# Designing a minibinder against the OpcA/G6PD domain-containing protein of *Mycobacterium*

The starting design is a 92-residue minibinder that lays a three-stranded sheet and its second helix against the target, an OpcA/G6PD domain-containing protein from *Mycobacterium*. Every structure and outcome below is computed; none has been checked by experiment.

Target sequence: LAAIKSRLPGYTAGDTDLAWARITYWRALLTSAVDLTPHEPIESALVSGLGTEPALDVLAGWLASRIDGPVRRAVGELKIELVRKSETIVLSRPQEGRTATLSRTARPDALLPLARRETGECLAEDLRRLDPDEIYQSALEGIEKVQYV

Starting design: GRFYRDHIMIEDGYIIIFLFYEDDDGIEYALPAYMEVDDYDEDIRERAKELIEEFKEAAREIIEEGKKNGKSAEEIAEEFAEEVEKIVERFR

Computed backbone of the complex, before any changes:
Amino acid sequence: LAAIKSRLPGYTAGDTDLAWARITYWRALLTSAVDLTPHEPIESALVSGLGTEPALDVLAGWLASRIDGPVRRAVGELKIELVRKSETIVLSRPQEGRTATLSRTARPDALLPLARRETGECLAEDLRRLDPDEIYQSALEGIEKVQYV
Amino acid sequence: GRFYRDHIMIEDGYIIIFLFYEDDDGIEYALPAYMEVDDYDEDIRERAKELIEEFKEAAREIIEEGKKNGKSAEEIAEEFAEEVEKIVERFR
Repeated sequence: LAAIKSRLPGYTAGDTDLAWARITYWRALLTSAVDLTPHEPIESALVSGLGTEPALDVLAGWLASRIDGPVRRAVGELKIELVRKSETIVLSRPQEGRTATLSRTARPDALLPLARRETGECLAEDLRRLDPDEIYQSALEGIEKVQYV
Repeated sequence: GRFYRDHIMIEDGYIIIFLFYEDDDGIEYALPAYMEVDDYDEDIRERAKELIEEFKEAAREIIEEGKKNGKSAEEIAEEFAEEVEKIVERFR
């Protein structure tokens, strides 16, 4: 929590729980997409989006705690890239729409509905981990490894 | 269309489900669903199977009817997201 506040001026204490809940869809989707193809290590990752969005910093930290390669955090359109030897997996939202795209080298793009803050917050709050301190702590600690660009 | 993958992850007290569906036009959908579960419930597998089937039935109906009614793929995906919220609320 303190590490997040030091990297994200203006971040409030309550934002961490909301950030973790909002990225649960993205963590689950990325994990699922990685499992659809032959196992290969993730060599690098990029998390791009609003610079003031703490959810993206927590997501990048989580990735940094899980892979040995570099994880970059950038400002730009909402996009997560996972690079492995034989493919690149991209989760992106091209605009402010409610639908994102999951791209995988060997398959057609898939449409992913994204939860709205109002409606999706109920699902996200239901999925907020009551006892996930270990994984959540690893994600927060992983932020120190993220390469901000 | 057909479901070509259902991926289930269990996180402490929650089931996270992704349904991967390909419609007859080759459009793919990655449809997320989440529900809270009790870790020690001996019926958890049967309830999870019923819930997954409810999500699949809802997804197929929404996708097929939406295409018949001229809805875009984006509108269809958003409608499923709203239906998932209703289904989860009923199972609490």

In the starting model, the binder's strands 1 and 2 lay over a helical stretch of the target. On strand 1, R5 rested against the target's L36, H7 hydrogen-bonded to S32 and D35, M9 covered A28 and T31, and E11 formed a salt bridge with R27. On strand 2, I16, F18 and F20 added greasy contacts with A28, L29, S32 and L36, while Y14 reached the backbone of D126. Strand 3 ran beside a target strand, where E28 and A30 shared backbone hydrogen bonds with L111, and P32 and Y34 met Y25. Helix 2 placed E74, A77 and E78 near T99, P113 and R98.

Each variant below is compared with the template, meaning the best design up to that point. A variant replaced the template only when its predicted affinity rose.

## Strand 3 and helix 2

The first variant combined Y to F at position 34 with E to A at position 74. Predicted affinity stayed about level, and the template was kept. F34 still lay against the target's Y25, as the tyrosine had, while A74 all but lost T99. The ring at 34 probably matters more than its hydroxyl, which had no hydrogen bond to the target in the template.

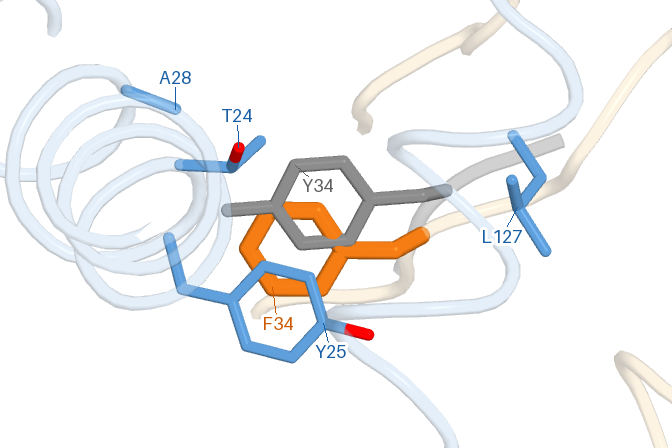
Close-up of Y to F at position 34 near the target's T24, Y25, A28 and L127, with the old side chain gray, the new one orange and the target's residues blue. Here and below, any dashes link polar atoms that lie close in one sampled model; only those that persist from model to model count as bonds in the text.

The next variant made one swap, E to A at position 78 on helix 2. Predicted affinity was essentially unchanged, so the template stood. E78 had rested against the target's R98 without a salt bridge, which may be why losing its charge cost little. The variant's own contacts could not be modelled reliably.

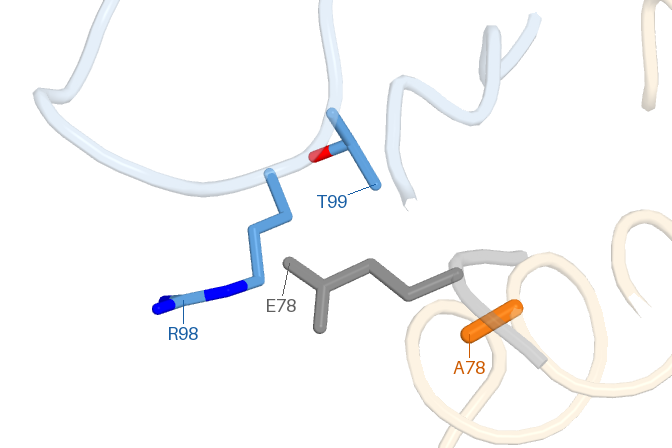
Close-up of E to A at position 78, with the target's R98 and T99.

Then came E to W at position 28, on strand 3, with A to T at position 81, on helix 2. Predicted affinity decreased, and the template was retained. E28 had bridged to the target's R104, touched P108 and A110, and paired with L111 through its backbone; A81 had no steady contact. Tryptophan's bulk may fit poorly in that spot, but the swaps were not separated and the new contacts are uncertain.

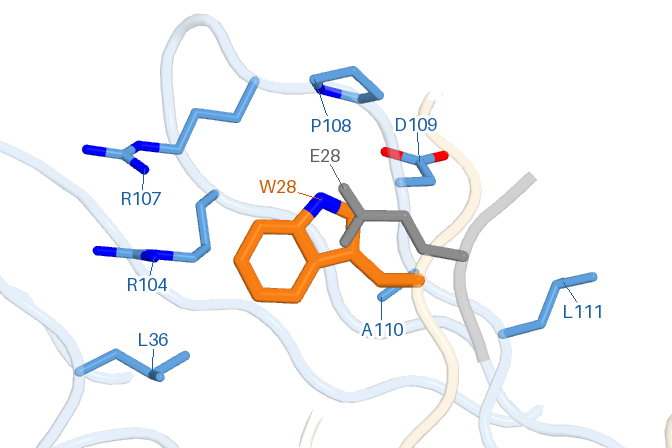
Close-up of E to W at position 28, with target residues including R104, P108, A110 and L111.

Position 28 was varied again, E to Q, together with Y to R at position 34. Predicted affinity barely moved, leaving the template in place. Glutamine is close to glutamate in size but carries no charge, so it could not keep the salt bridge to the target's R104. Arginine replaced the aromatic ring beside Y25. Without a reliable model of the variant, the contacts do not show whether one swap offset the other.

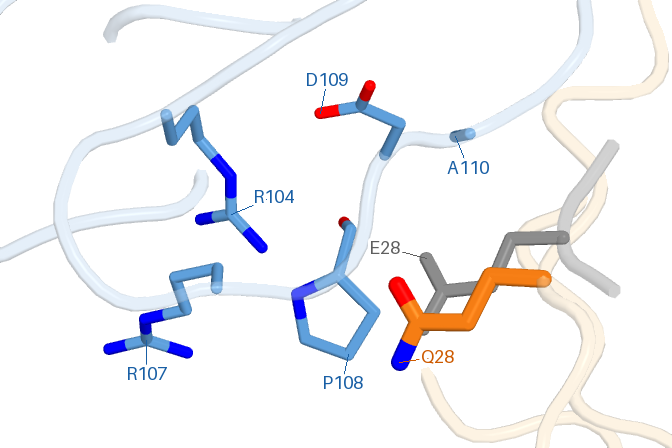
Close-up of E to Q at position 28, with the target's R104, R107, P108, D109 and A110.

## Across the sheet and out to the C-terminus

This variant paired R to A at position 5, on strand 1, with I to L at position 16, on strand 2. Predicted affinity came out about the same, and the template did not change. R5 had lain along the target's L36 and I16 against A28. Leucine is as greasy as isoleucine and similar in size, which may explain why position 16 tolerated it, though the new contacts were not resolved.

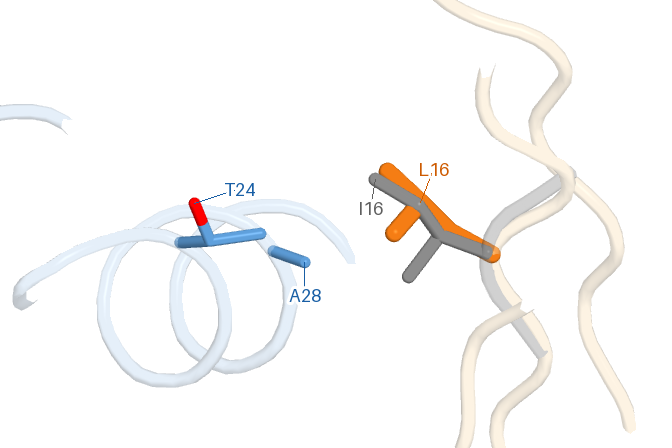
Close-up of I to L at position 16, with the target's T24 and A28.

A single swap followed on strand 3: L to Q at position 31. Predicted affinity decreased, so the template was kept. L31 had no steady contact with the target, so the interface does not explain the drop. One possibility is that a polar side chain disturbed the binder's own packing.

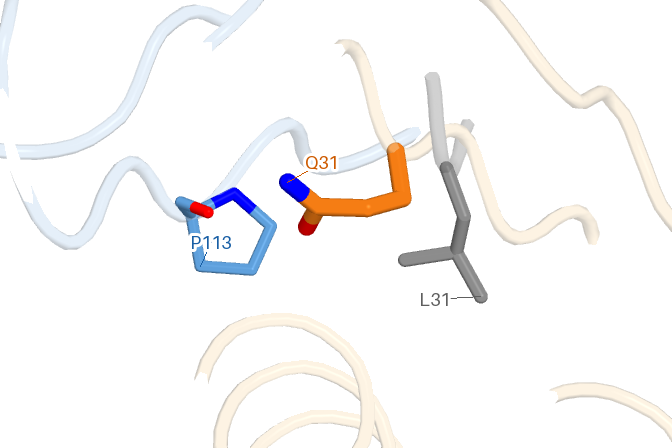
Close-up of L to Q at position 31, with the target's P113.

R to H at position 92, the binder's last residue, was also tried alone. Predicted affinity was nearly unchanged, and the template carried on. R92 had made only a marginal contact with the target's D126, so there was probably little to lose.

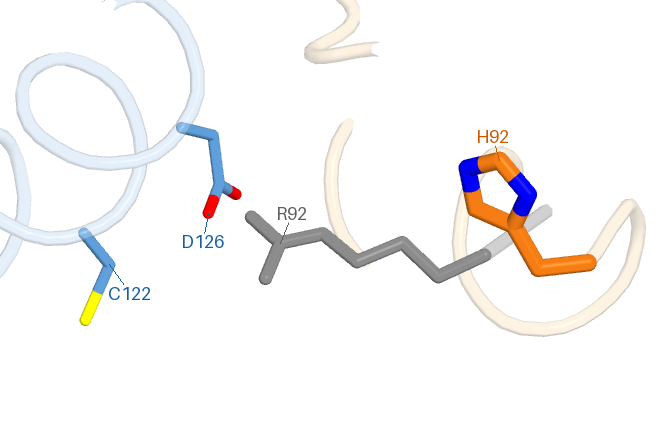
Close-up of R to H at position 92, laid onto the earlier design's pose, with the target's C122 and D126.

Strand 3 then took two swaps, P to F at position 32 and M to D at position 35. Predicted affinity decreased, and the template stayed. P32 had nestled against the target's Y25, L112 and P113, whereas M35 had no steady contact. The larger phenylalanine may have crowded that spot, but the acid at 35 could equally be responsible, and the variant's contacts were unclear.

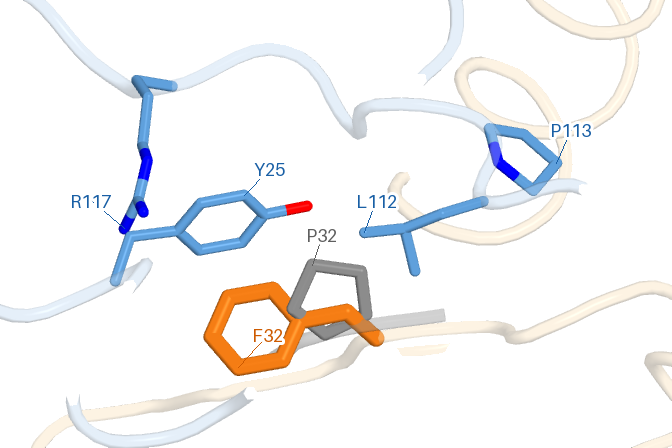
Close-up of P to F at position 32, with the target's Y25, L112, P113 and R117.

## Strand 1 beside L36

The next variant changed only position 5, R to E. Predicted affinity increased by a wide margin, and this variant became the template. E5 rested against the target's L36 just as R5 had, so its own contact does not account for the gain. Elsewhere, E11 gained a salt bridge with R66, Y14 met E125 and F18 reached L112, while H7 lost S32 and A77 lost P113. A plausible inference is that a more negative strand 1 suits the target's nearby arginines.

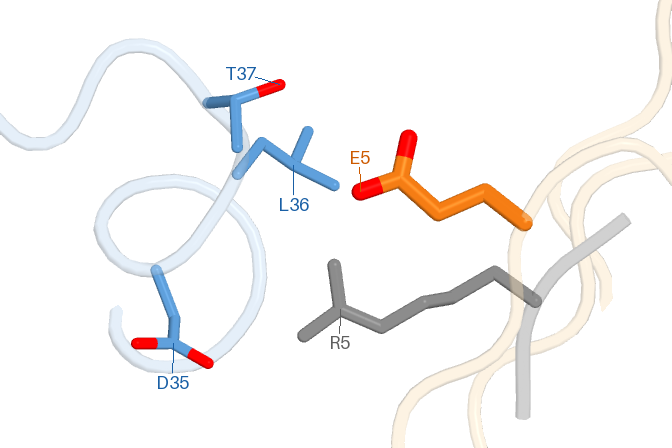
Close-up of R to E at position 5, with the target's D35, L36 and T37.

Position 5 changed again, E to Q, alongside Y to L at position 34. Predicted affinity decreased, and the template with E5 was kept. Q5 held on to the target's L36, and L34 kept Y25 but lost A28. E11 exchanged its salt bridge with R66 for one with R27, and F20 let go of L102. Losing the negative charge at 5 may have hurt, as may losing the ring at 34; the pair cannot be untangled.

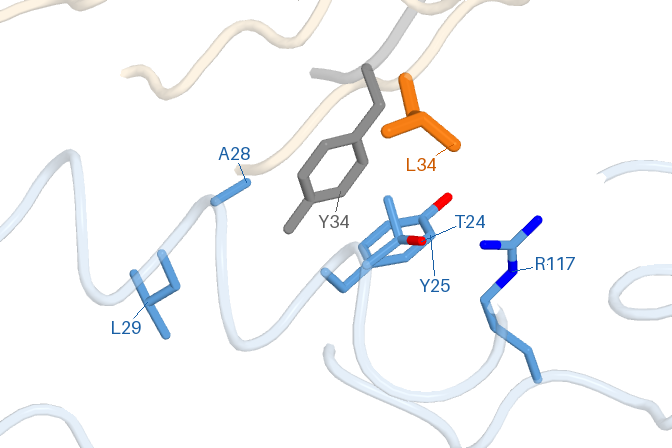
Close-up of Y to L at position 34, with the target's T24, Y25, A28, L29 and R117.

## Y14, strand 3 and helix 2

Here Y to I at position 14, on strand 2, was joined by E to D at position 28. Predicted affinity decreased, so the template remained. Y14 had touched the target's T24 and E125 and hydrogen-bonded to E125; I14 had no steady contact at all. D28 kept A110 and the backbone pairing with L111 but no longer met P108. The binder also shifted, and E36 lost its salt bridge with R128. Isoleucine cannot form the side-chain hydrogen bond that tyrosine made, a likely part of the loss, though not a proven one.

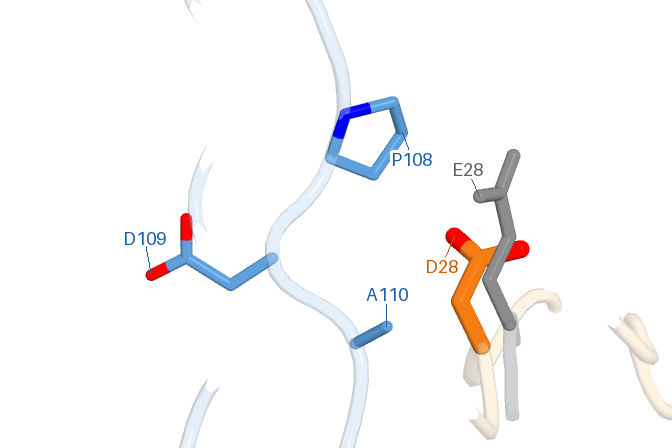
Close-up of E to D at position 28, with the target's P108, D109 and A110.

E to Q at position 28 returned, now with A to V at position 77 on helix 2. Predicted affinity increased, and the variant became the template. Q28 kept all of E28's contacts with the target's P108, A110 and L111. A77 had only grazed P113, whereas V77 met T99, L111, L112 and P113. The larger greasy side chain probably helped, although the two swaps were not tested apart.

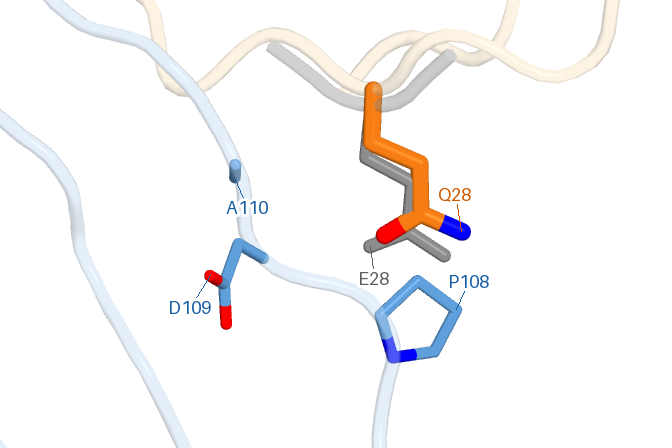
Close-up of E to Q at position 28, with the target's P108, D109 and A110.

The next variant carried I to S at position 16 and V to Y at position 77. Predicted affinity decreased, and the template was unchanged. S16 hardly met the target's A28, which I16 had covered. Y77 hydrogen-bonded to the backbone of L111 and L112 but gave up T99. H7 also lost its hydrogen bond to D35. Serine, small and polar, is probably a poor substitute beside A28, yet the tyrosine may share the blame.

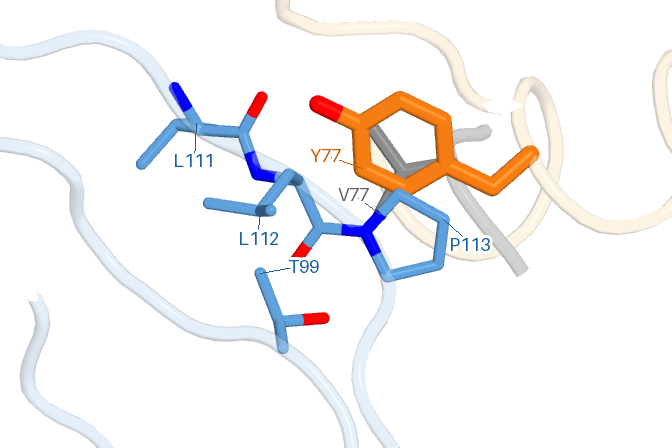
Close-up of V to Y at position 77, with the target's T99, L111, L112 and P113.

## Strands 1 and 2 over the helix, and position 28

H to K at position 7 was combined with F to I at position 18, on neighboring strands. Predicted affinity increased, and this variant became the template. H7 had hydrogen-bonded to the target's D35; K7 formed a salt bridge with it and still touched L36. I18 kept S32 but lost L29. Lysine's positive charge suits an aspartate, so it may have contributed, though the share of each swap is unknown.

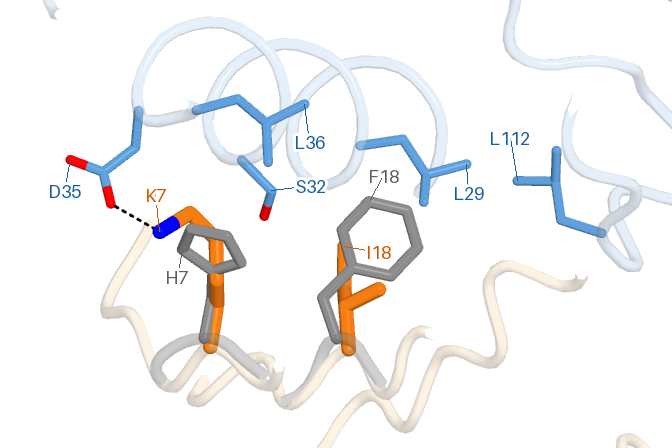
Close-up of H to K at position 7 and F to I at position 18, with the target's L29, S32, D35, L36 and L112.

Finally, Q to V at position 28 was tried alone. Predicted affinity held about level, and the template was not replaced. V28 kept the contacts with the target's P108 and A110 and the backbone pairing with L111, which probably explains the small effect. I18 lost its contact with S32.

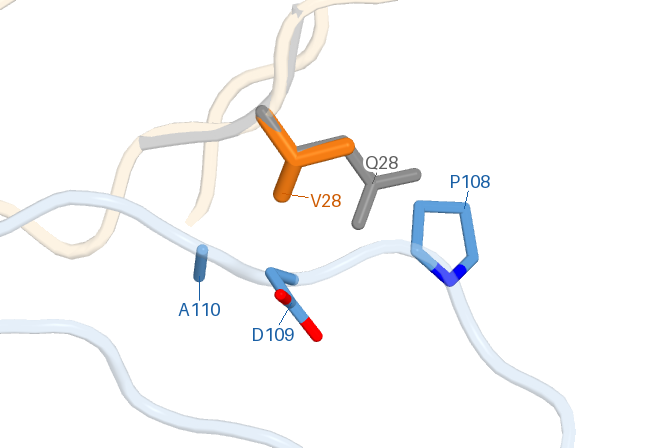
Close-up of Q to V at position 28, with the target's P108, D109 and A110.

## The final design

The best design overall was the variant with K7 and I18. It differs from the start by E5, K7, I18, Q28 and V77, and its predicted affinity is far higher.

Final design: GRFYEDKIMIEDGYIIIILFYEDDDGIQYALPAYMEVDDYDEDIRERAKELIEEFKEAAREIIEEGKKNGKSAEEIVEEFAEEVEKIVERFR

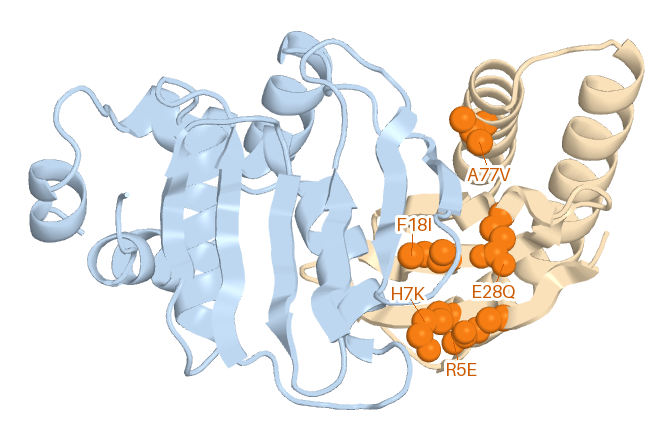
The whole final complex, with the target pale blue, the binder pale orange and the side chains that differ from the start shown as orange spheres.

## What this target wants from a binder

The predictions favor a charge pattern on strand 1. Glutamate at 5 was the clearest single gain, even though it has no steady contact in the final model. Lysine at 7 pairs with the target's D35, and E11 bridges to R27 and R66; position 11 was never varied.

Strand 2 appears to want a greasy side chain at 16, against A28, where leucine was tolerated and serine came with a loss. Isoleucine serves at 18. Tyrosine at 14 looks worth keeping for T24 and E125, although its replacement was tested only alongside another swap.

On strand 3, the backbone pairing with L111 seems to matter more than the exact side chain at 28: glutamine and valine both suit it, while tryptophan and aspartate appeared only in weaker pairs. Proline at 32 is the safer choice near P113, and leucine at 31 should stay despite lacking target contact. Position 34 gave mixed results, always in combination.

On helix 2, a mid-sized greasy residue such as valine at 77 fits the patch formed by T99, L111, L112 and P113; tyrosine there coincided with a loss. Trimming E78 to alanine or changing R92 to histidine made little difference. What the predictions advise against is polar swaps at greasy positions and extra bulk on strand 3, with the doubt that paired swaps leave.